# Fitting a minibinder to a DUF3805 protein

A tyrosine on one strand of the target, a DUF3805 domain-containing protein from Exiguobacterium, lay where the binder's third helix met its tail. The rest of the site spread over neighbouring strands, a helix and several acidic loops.

Target: MKEYEIDGWFRLTYPEHYEYSEEEDYVSFYSTEADAQGTLQISIYESEDSQEPKQSAMSELNTFLGEFPIDVKIAPSITTETSNMTTAYASGIEDGMHLDVWSLTDGKRLLFLTYVADQVTNEKMEIESIIDSIEWT

Starting binder, 86 residues: MSEEELSPEEVEAILRRRFREILREGREEGKTPREIYEEMLEEARELLERYPPELGESAAYYRQRQRGAALIIARWEDSEFTLRPR

Structure prediction before any mutation:
Amino acid sequence: MKEYEIDGWFRLTYPEHYEYSEEEDYVSFYSTEADAQGTLQISIYESEDSQEPKQSAMSELNTFLGEFPIDVKIAPSITTETSNMTTAYASGIEDGMHLDVWSLTDGKRLLFLTYVADQVTNEKMEIESIIDSIEWT
Amino acid sequence: MSEEELSPEEVEAILRRRFREILREGREEGKTPREIYEEMLEEARELLERYPPELGESAAYYRQRQRGAALIIARWEDSEFTLRPR
């Protein structure tokens, strides 16, 4: 497992056969194997004022899904609540491609994550493992 | 026309600049995130037809990555949260 960190925001671990690519607005994680099927992308948001974490996590997903032409298959719901991280998840299809979305927040910081793939894949278990490893720093 | 050979990395860099221009201009014109996203996808489609990626299976994956980027960049903040550059 390799480690990735944005100091003051978060850290995570990812498999040895994955790489990452950094852009101004987000970071991408993807398999380098020939059968790679999709890309996980993580963008960072912050709030000036403290927000209620469950409301924020749900609102971000509902707004996103309502704005884009996504055929929602799994409606937004809270999947994890810890003392410092609340996670909402939804899934759908956009233009024939599989889309998973997550919103992770403590009420001041929010990570917005998407996984876009040609189809539902066994790669998703690796993606979920990366997401489960996320900790604020 | 003076179209030089471009690497996939160079094409991607051009697309990222175009996506941000489309976002800025669209916001100034009052376009919705969906309208902005759809313009980004059209730009990507046109540029990738002009400079197609070289490898079969990798071509689909490469195009998929541009769609994911457009979704992230076009995303409109209508909440108390604002995007922070990496």
């Amino acid at each position: 497992m390799k480690e990735y960190e944005i100091d003051g925001w978060f850290r995570l671990t990812y498999p040895e056969h994955y790489e990452y690519s950094e852009e101004e607005d987000y970071v991408s994680f993807y398999s380098t194997e020939a059968d790679a099927q999709g890309t996980l992308q993580i963008s960072i948001y912050e709030s000036e004022d403290s927000q209620e974490p469950k409301q924020s996590a749900m609102s971000e997903l509902n707004t996103f899904l309502g704005e884009f032409p996504i055929d929602v298959k799994i409606a937004p719901s809270i999947t994890t609540e810890t003392s410092n991280m609340t996670t909402a998840y939804a899934s759908g299809i956009e233009d024939g491609m599989h889309l998973d979305v997550w919103s992770l927040t403590d009420g001041k910081r929010l990570l917005f994550l998407t996984y876009v793939a040609d189809q539902v894949t066994n790669e998703k278990m690796e993606i979920e493992s990366i997401i489960d490893s996320i900790e604020w720093t | 026309m003076s179209e030089e050979e471009l690497s996939p990395e160079e094409v991607e860099a051009i697309l990222r600049r175009r996506f941000r221009e489309i976002l800025r201009e669209g916001r100034e014109e009052g376009k919705t995130p969906r309208e902005i996203y759809e313009e980004m996808l059209e730009e990507a489609r046109e540029l990738l037809e002009r400079y197609p990626p070289e490898l079969g299976e990798s071509a689909a994956y490469y195009r998929q990555r541009q769609r994911g980027a457009a979704l992230i960049i076009a995303r409109w903040e209508d909440s108390e949260f604002t995007l922070r550059p990496r």

Every structure here, like every gain, loss or tie, was a computational estimate rather than a measurement. Each round changed the reference, the best design so far. Changed residues are always the binder's, and their contact partners the target's.

## Round 1: Y37D and T82V

Y37, on helix 2, lay against the target's F68 and P69 and hydrogen-bonded to E94; T82, in the tail, paired backbones with E46. The changes left the predicted hold far looser, with no reliable pose. Aspartate probably suited neither the nonpolar patch nor the acidic E94, though valine may have contributed.

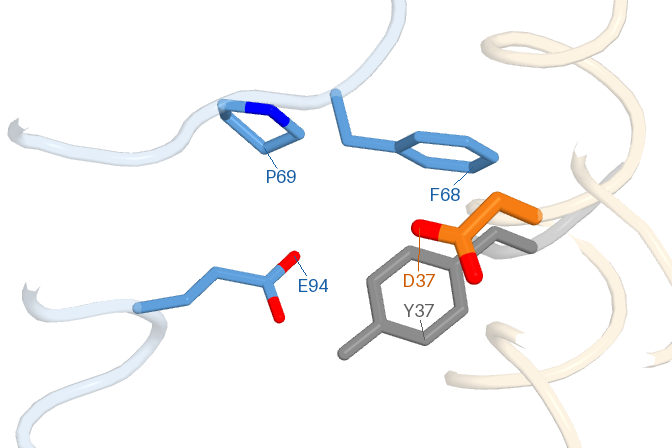
Y37D beside the target's F68, P69 and E94, with the old side chain gray, the new one orange and target residues blue. Dashes in these pictures mark polar contacts in a single prediction; the description keeps to bonds found in a majority of the models.

## Round 2: L71I and L83Y

L71, on helix 3, touched the target's F64 and F68, and the tail's L83 touched D25 and Y45. Predicted affinity went down. I71 kept only F64, and Y83 only Y45, suggesting a poorer fit at either position or both.

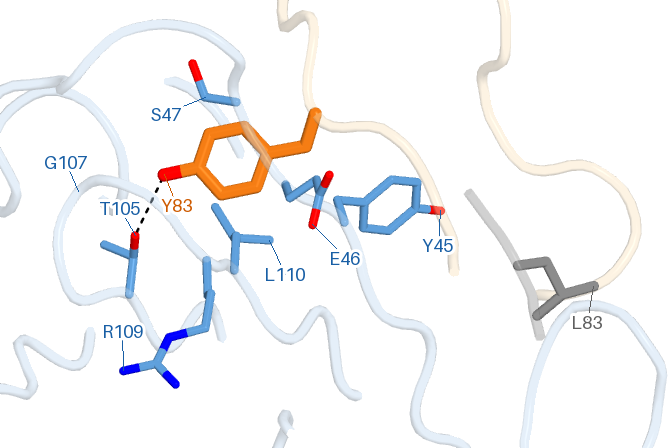
L83Y near the target's Y45, E46 and S47, with the old binder overlaid on the new pose.

## Round 3: E57M and Q64Y

The loop residue E57 had no steady partner. Q64, on helix 3, hydrogen-bonded to the target's Q37 backbone and touched M97, V116 and A117. Modelled binding remained comparable, so the starting design stayed the reference. M57 found no partner, while Y64 kept that packing and hydrogen-bonded to D118 instead, perhaps an even trade.

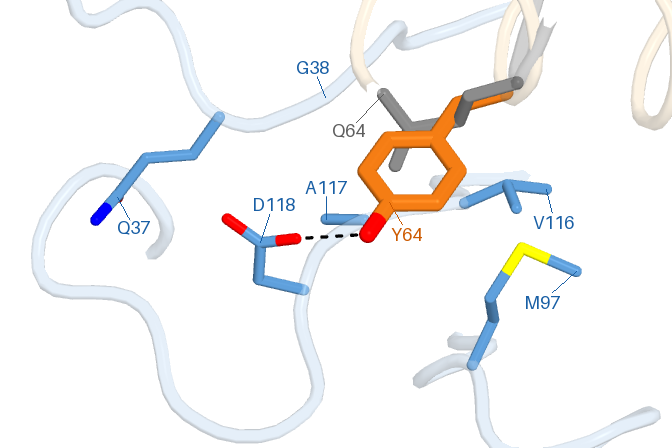
Q64Y among the target's Q37, M97, V116, A117 and D118.

## Round 4: R75F and R84V

R75, on helix 3, touched the target's Y45 and F112 and formed a salt bridge with E60. The tail's R84 touched W9, paired backbones with I44 and bridged to E46. In this variant the predicted hold was stronger, and it became the reference. F75 nestled against E60, T63, F64, E67, F68 and F112, while V84 kept the pairing and added packing on Y45 and E46. Nonpolar contact apparently outweighed the lost salt bridges.

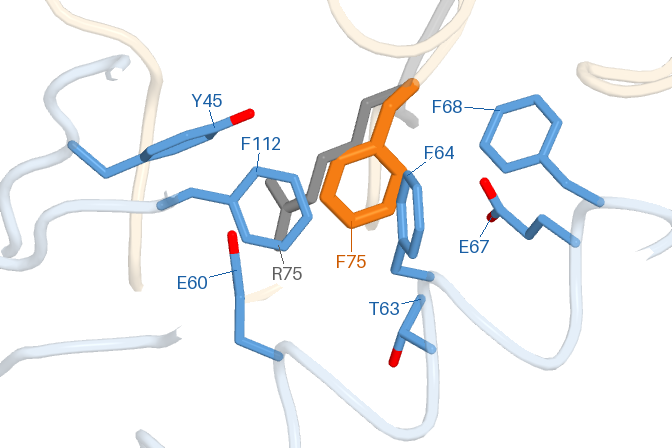
R75F among the target's Y45, E60, F64, F68 and F112.

## Round 5: E38D and A69K

E38, on helix 2, grazed the target's P69; A69, on helix 3, rested on Y26. Relative to the reference, computed binding deteriorated sharply. Neither new residue held a steady contact. Lysine may have been too long for alanine's space.

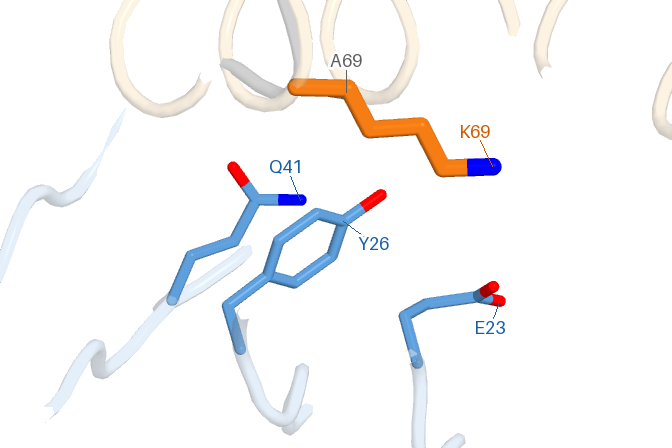
A69K near the target's E23, Y26 and Q41.

## Round 6: Q64Y and P85R

Q64 still hydrogen-bonded to the target's Q37 and touched M97 and V116; the tail's P85 only brushed E24. The changes left the predicted hold tighter, and both were kept. Y64 spread over Q37, G38, T39, M97 and V116, and R85 formed salt bridges with E24 and D25. The earlier tie with Q64Y hinted that arginine mattered more, although the background had since changed.

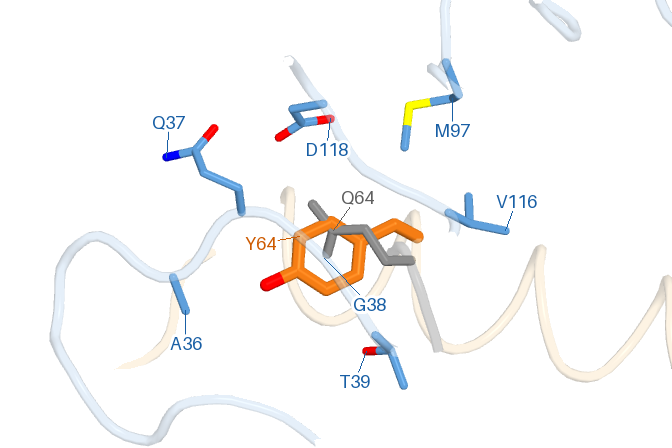
Q64Y beside the target's Q37, G38, T39, M97 and V116.

## Round 7: P33L and Y64K

P33, on helix 2, sat on the target's E67 and F68, while Y64 covered Q37 to T39, M97 and V116. Predicted affinity dropped steeply. L33 lost F68, and K64 had no steady partner. A flexible lysine probably could not replace the ring's broad face.

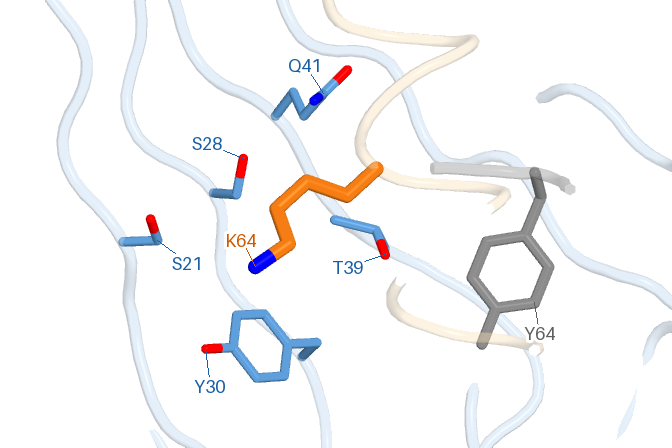
Y64K near the target's Y30, T39 and Q41, with the old binder overlaid on the new pose.

## Round 8: L71Q and F81P

L71 touched the target's F64 and F68. The tail's F81 occupied a pocket lined by Y45, E46, S47, Q51, S56, G107, K108 and L110. Modelled binding deteriorated severely, and no dependable pose emerged. Removing two hydrophobic anchors together was the likely cause.

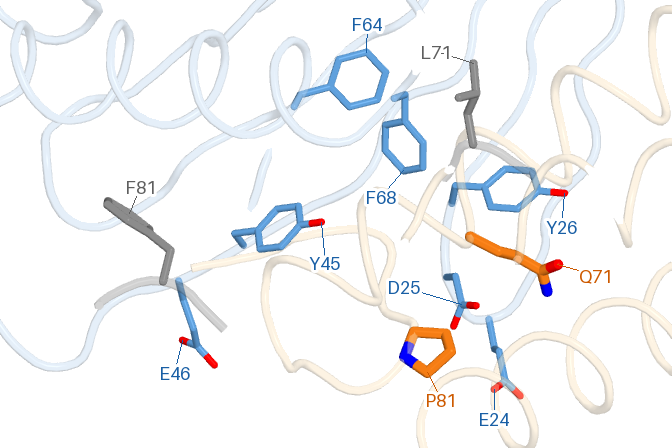
F81P and L71Q overlaid on the earlier pose, with the target's Y45, E46, F64 and F68.

## Round 9: F81L and V84W

F81 filled its pocket, and V84 lay along the target's W9 and I44 to E46. In this variant the predicted hold was weaker. The pose shifted: L81 moved to E67, while W84 took over much of the pocket and lost the I44 pairing. The pocket seemed to prefer an aromatic ring, even at the tail's expense.

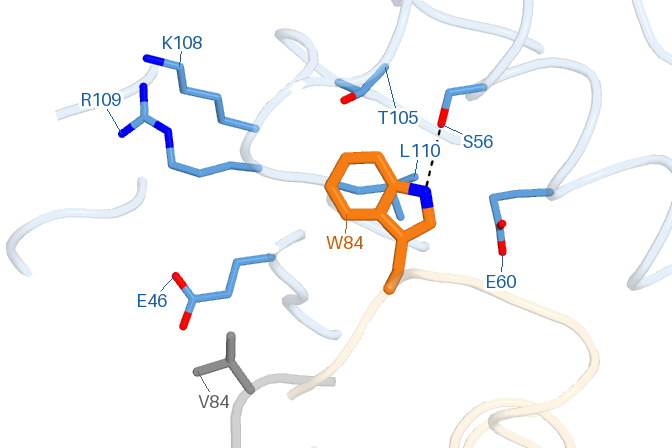
V84W near the target's E46, S56, K108 and L110, with the old binder overlaid on the new pose.

## Round 10: A69V and V84L

A69 hydrogen-bonded through its backbone to the target's Q41, as V84 did to I44. Against the reference, computed binding fell a long way. Both bonds survived and V69 touched Y26, but L84 lost Y45 and E46. Both positions may have favored compact side chains, though the contacts hardly explained so large a drop.

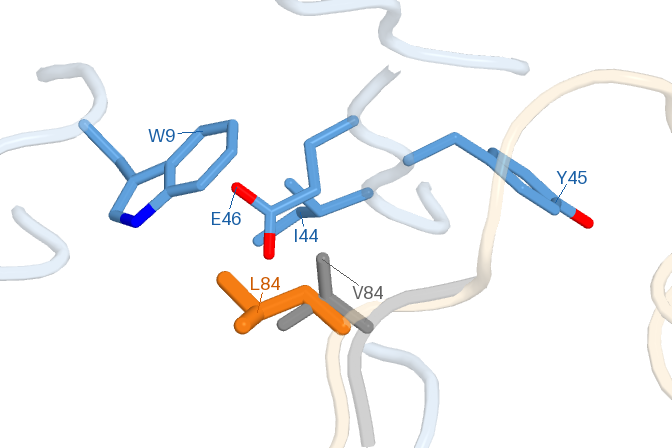
V84L beside the target's W9, I44, Y45 and E46.

## Round 11: R67K and D78A

On helix 3, R67 formed salt bridges with the target's E94 and D95 and touched M97; D78 had no steady partner. The changes left the predicted hold tighter, giving a new reference. K67 kept those contacts and added hydrogen bonds to the E94 and D95 backbone, while A78 grazed T63 and E67. Shedding a negative charge near E67 may also have helped.

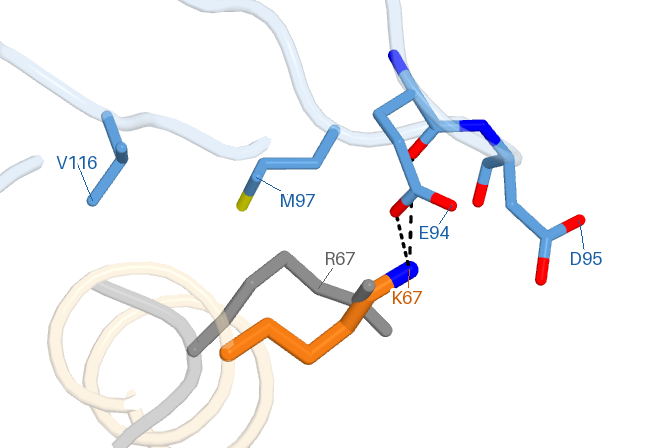
R67K beside the target's E94, D95 and M97.

## Round 12: E9R and L71Y

E9, on helix 1, had no steady partner; L71 now touched the target's F64, F68 and L99. Predicted affinity went far down. R9 found no partner, yet Y71 kept leucine's contacts, reached V116 and hydrogen-bonded to E94. These gains did not explain the loss; perhaps the ring crowded the interface.

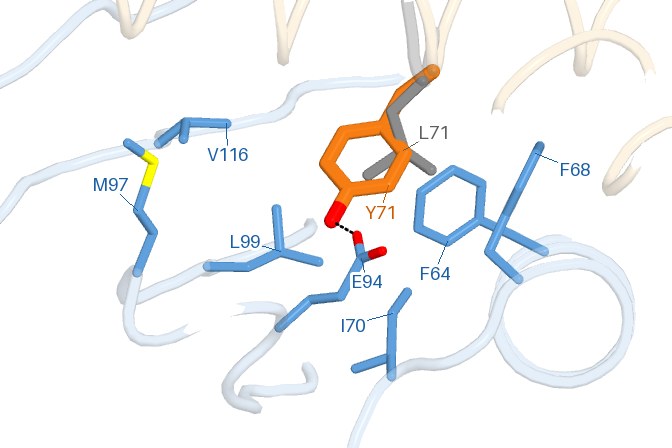
L71Y among the target's F64, F68, E94, L99 and V116.

## Round 13: L41M and Y64R

L41, on helix 2, made no steady target contact. Y64 now lay on G96, M97 and D118, hydrogen-bonding to the G96 backbone. Modelled binding deteriorated greatly. M41 gained no contact, while R64 touched Q37 and G38 and bridged to D118 but left G96 and M97. Charge seemed a poor substitute for that packing.

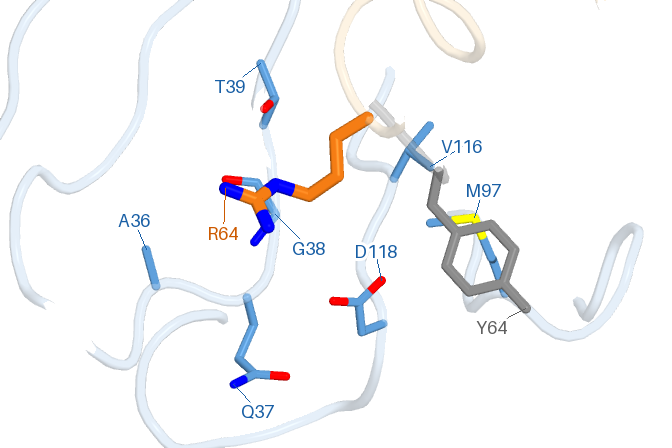
Y64R near the target's Q37, G38, M97 and D118.

## Round 14: Y64R and L71Y

Y64 again started on the target's G96, M97 and D118, and L71 on F64, F68 and L99. In the double variant the predicted hold was much weaker. R64 bridged to D118 and Y71 hydrogen-bonded to E94, but the binder's Y37 lost its packing on P69 and E94. The new residues may have displaced established contacts.

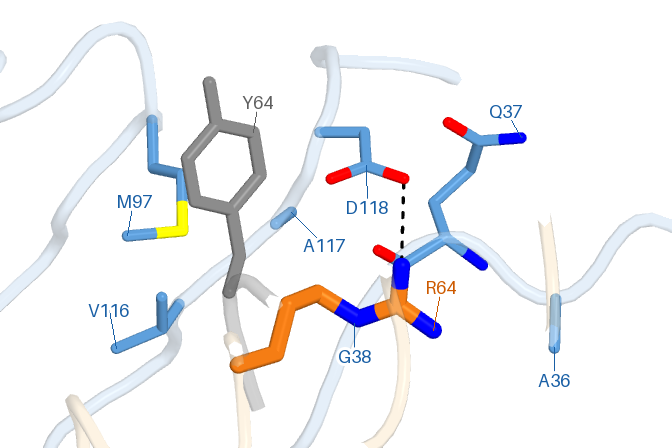
Y64R beside the target's Q37, V116, A117 and D118.

## Round 15: M40I and F81G

M40, on helix 2, had no steady target partner, while F81 sat in its pocket. Relative to the reference, computed binding deteriorated heavily. Neither new residue made steady contact, and the pose shifted, with the binder's V84 pairing with the target's E46. Without the ring, the tail apparently slipped out of register.

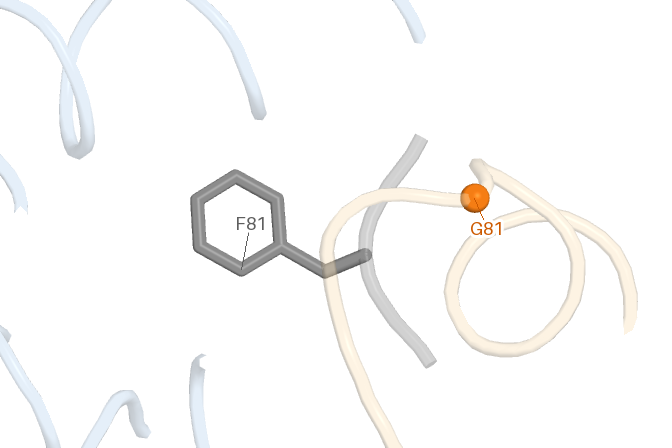
F81G, with the old binder overlaid on the new pose and no target residue close enough to draw.

## Round 16: A78R and F81A

A78 brushed the target's T63 and E67, and F81 held the pocket beside Y45. The changes left the predicted hold far looser. R78 settled against T63 and E67, but A81 had no steady contact, presumably being too small for the pocket.

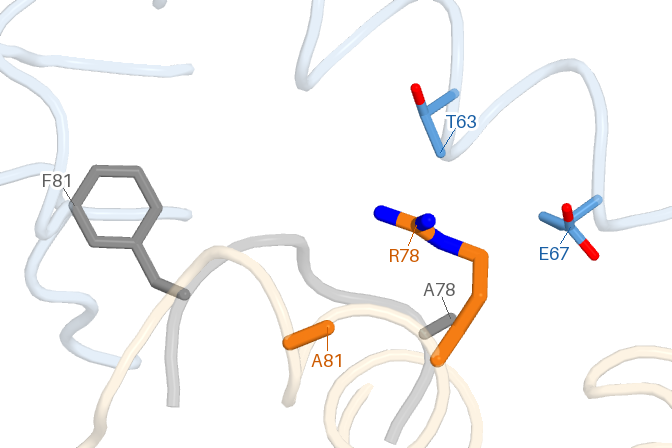
F81A and A78R with the target's T63 and E67, the old binder overlaid on the new pose.

## Round 17: P33V and W76D

P33 rested on the target's E67 and F68. W76, on helix 3, lay against D25 and Y26 and hydrogen-bonded to S43. Predicted affinity fell sharply. V33 lost F68, as leucine had, and D76 merely grazed Y45. Trading a large ring for an acid near D25 was probably costly.

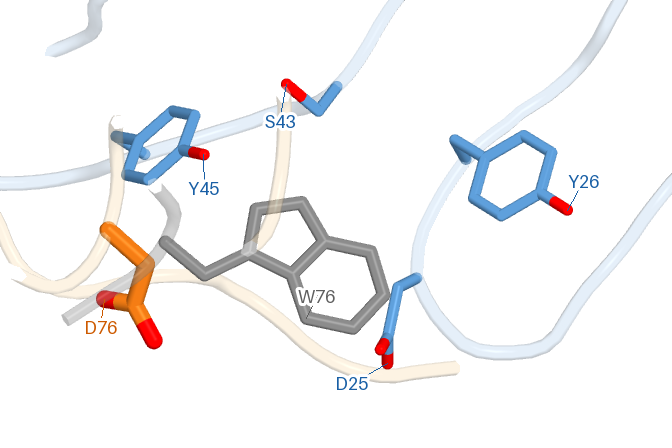
W76D near the target's D25, Y26, S43 and Y45.

## The design with Q64Y, R67K, R75F, D78A, R84V and P85R

The round 11 design was the best overall, with a confidently modelled interface and predicted binding far better than the start's.

Final binder: MSEEELSPEEVEAILRRRFREILREGREEGKTPREIYEEMLEEARELLERYPPELGESAAYYRYRQKGAALIIAFWEASEFTLVRR

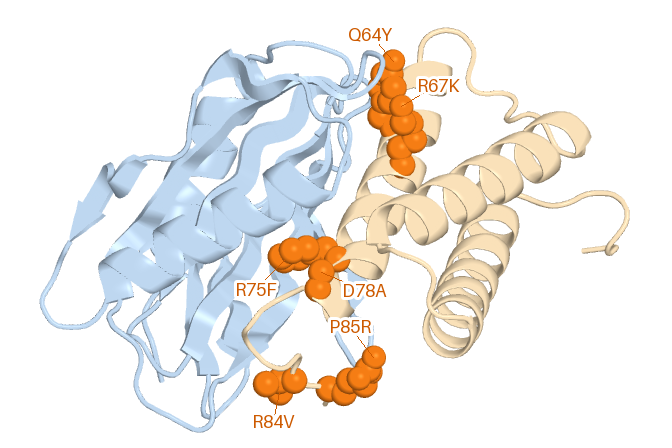
The final complex, with the target pale blue, the binder pale orange and side chains differing from the start as orange spheres.

## What this target wants

Because changes came in pairs, each position's share remains an inference. The predictions favor a hydrophobic core: binder L71 and F75 against the target's F64 and F68, flanked by P33 and Y37. They favor aromatic rings at binder positions 81, in the pocket beside Y45; 76, against Y26; and 64, over M97. Alanine suits 69, and valine suits 84, where the tail pairs with the target's I44.

Positive charge is favored at the acidic rim, with binder K67 facing E94 and D95, and R85 facing D25. The predictions argue against shrinking 81, enlarging 69 or 84, replacing P33 or L71, and putting basic residues at 64 or acids at 37 and 76. Despite the target's many acids, they generally favor snug packing over an extra salt bridge.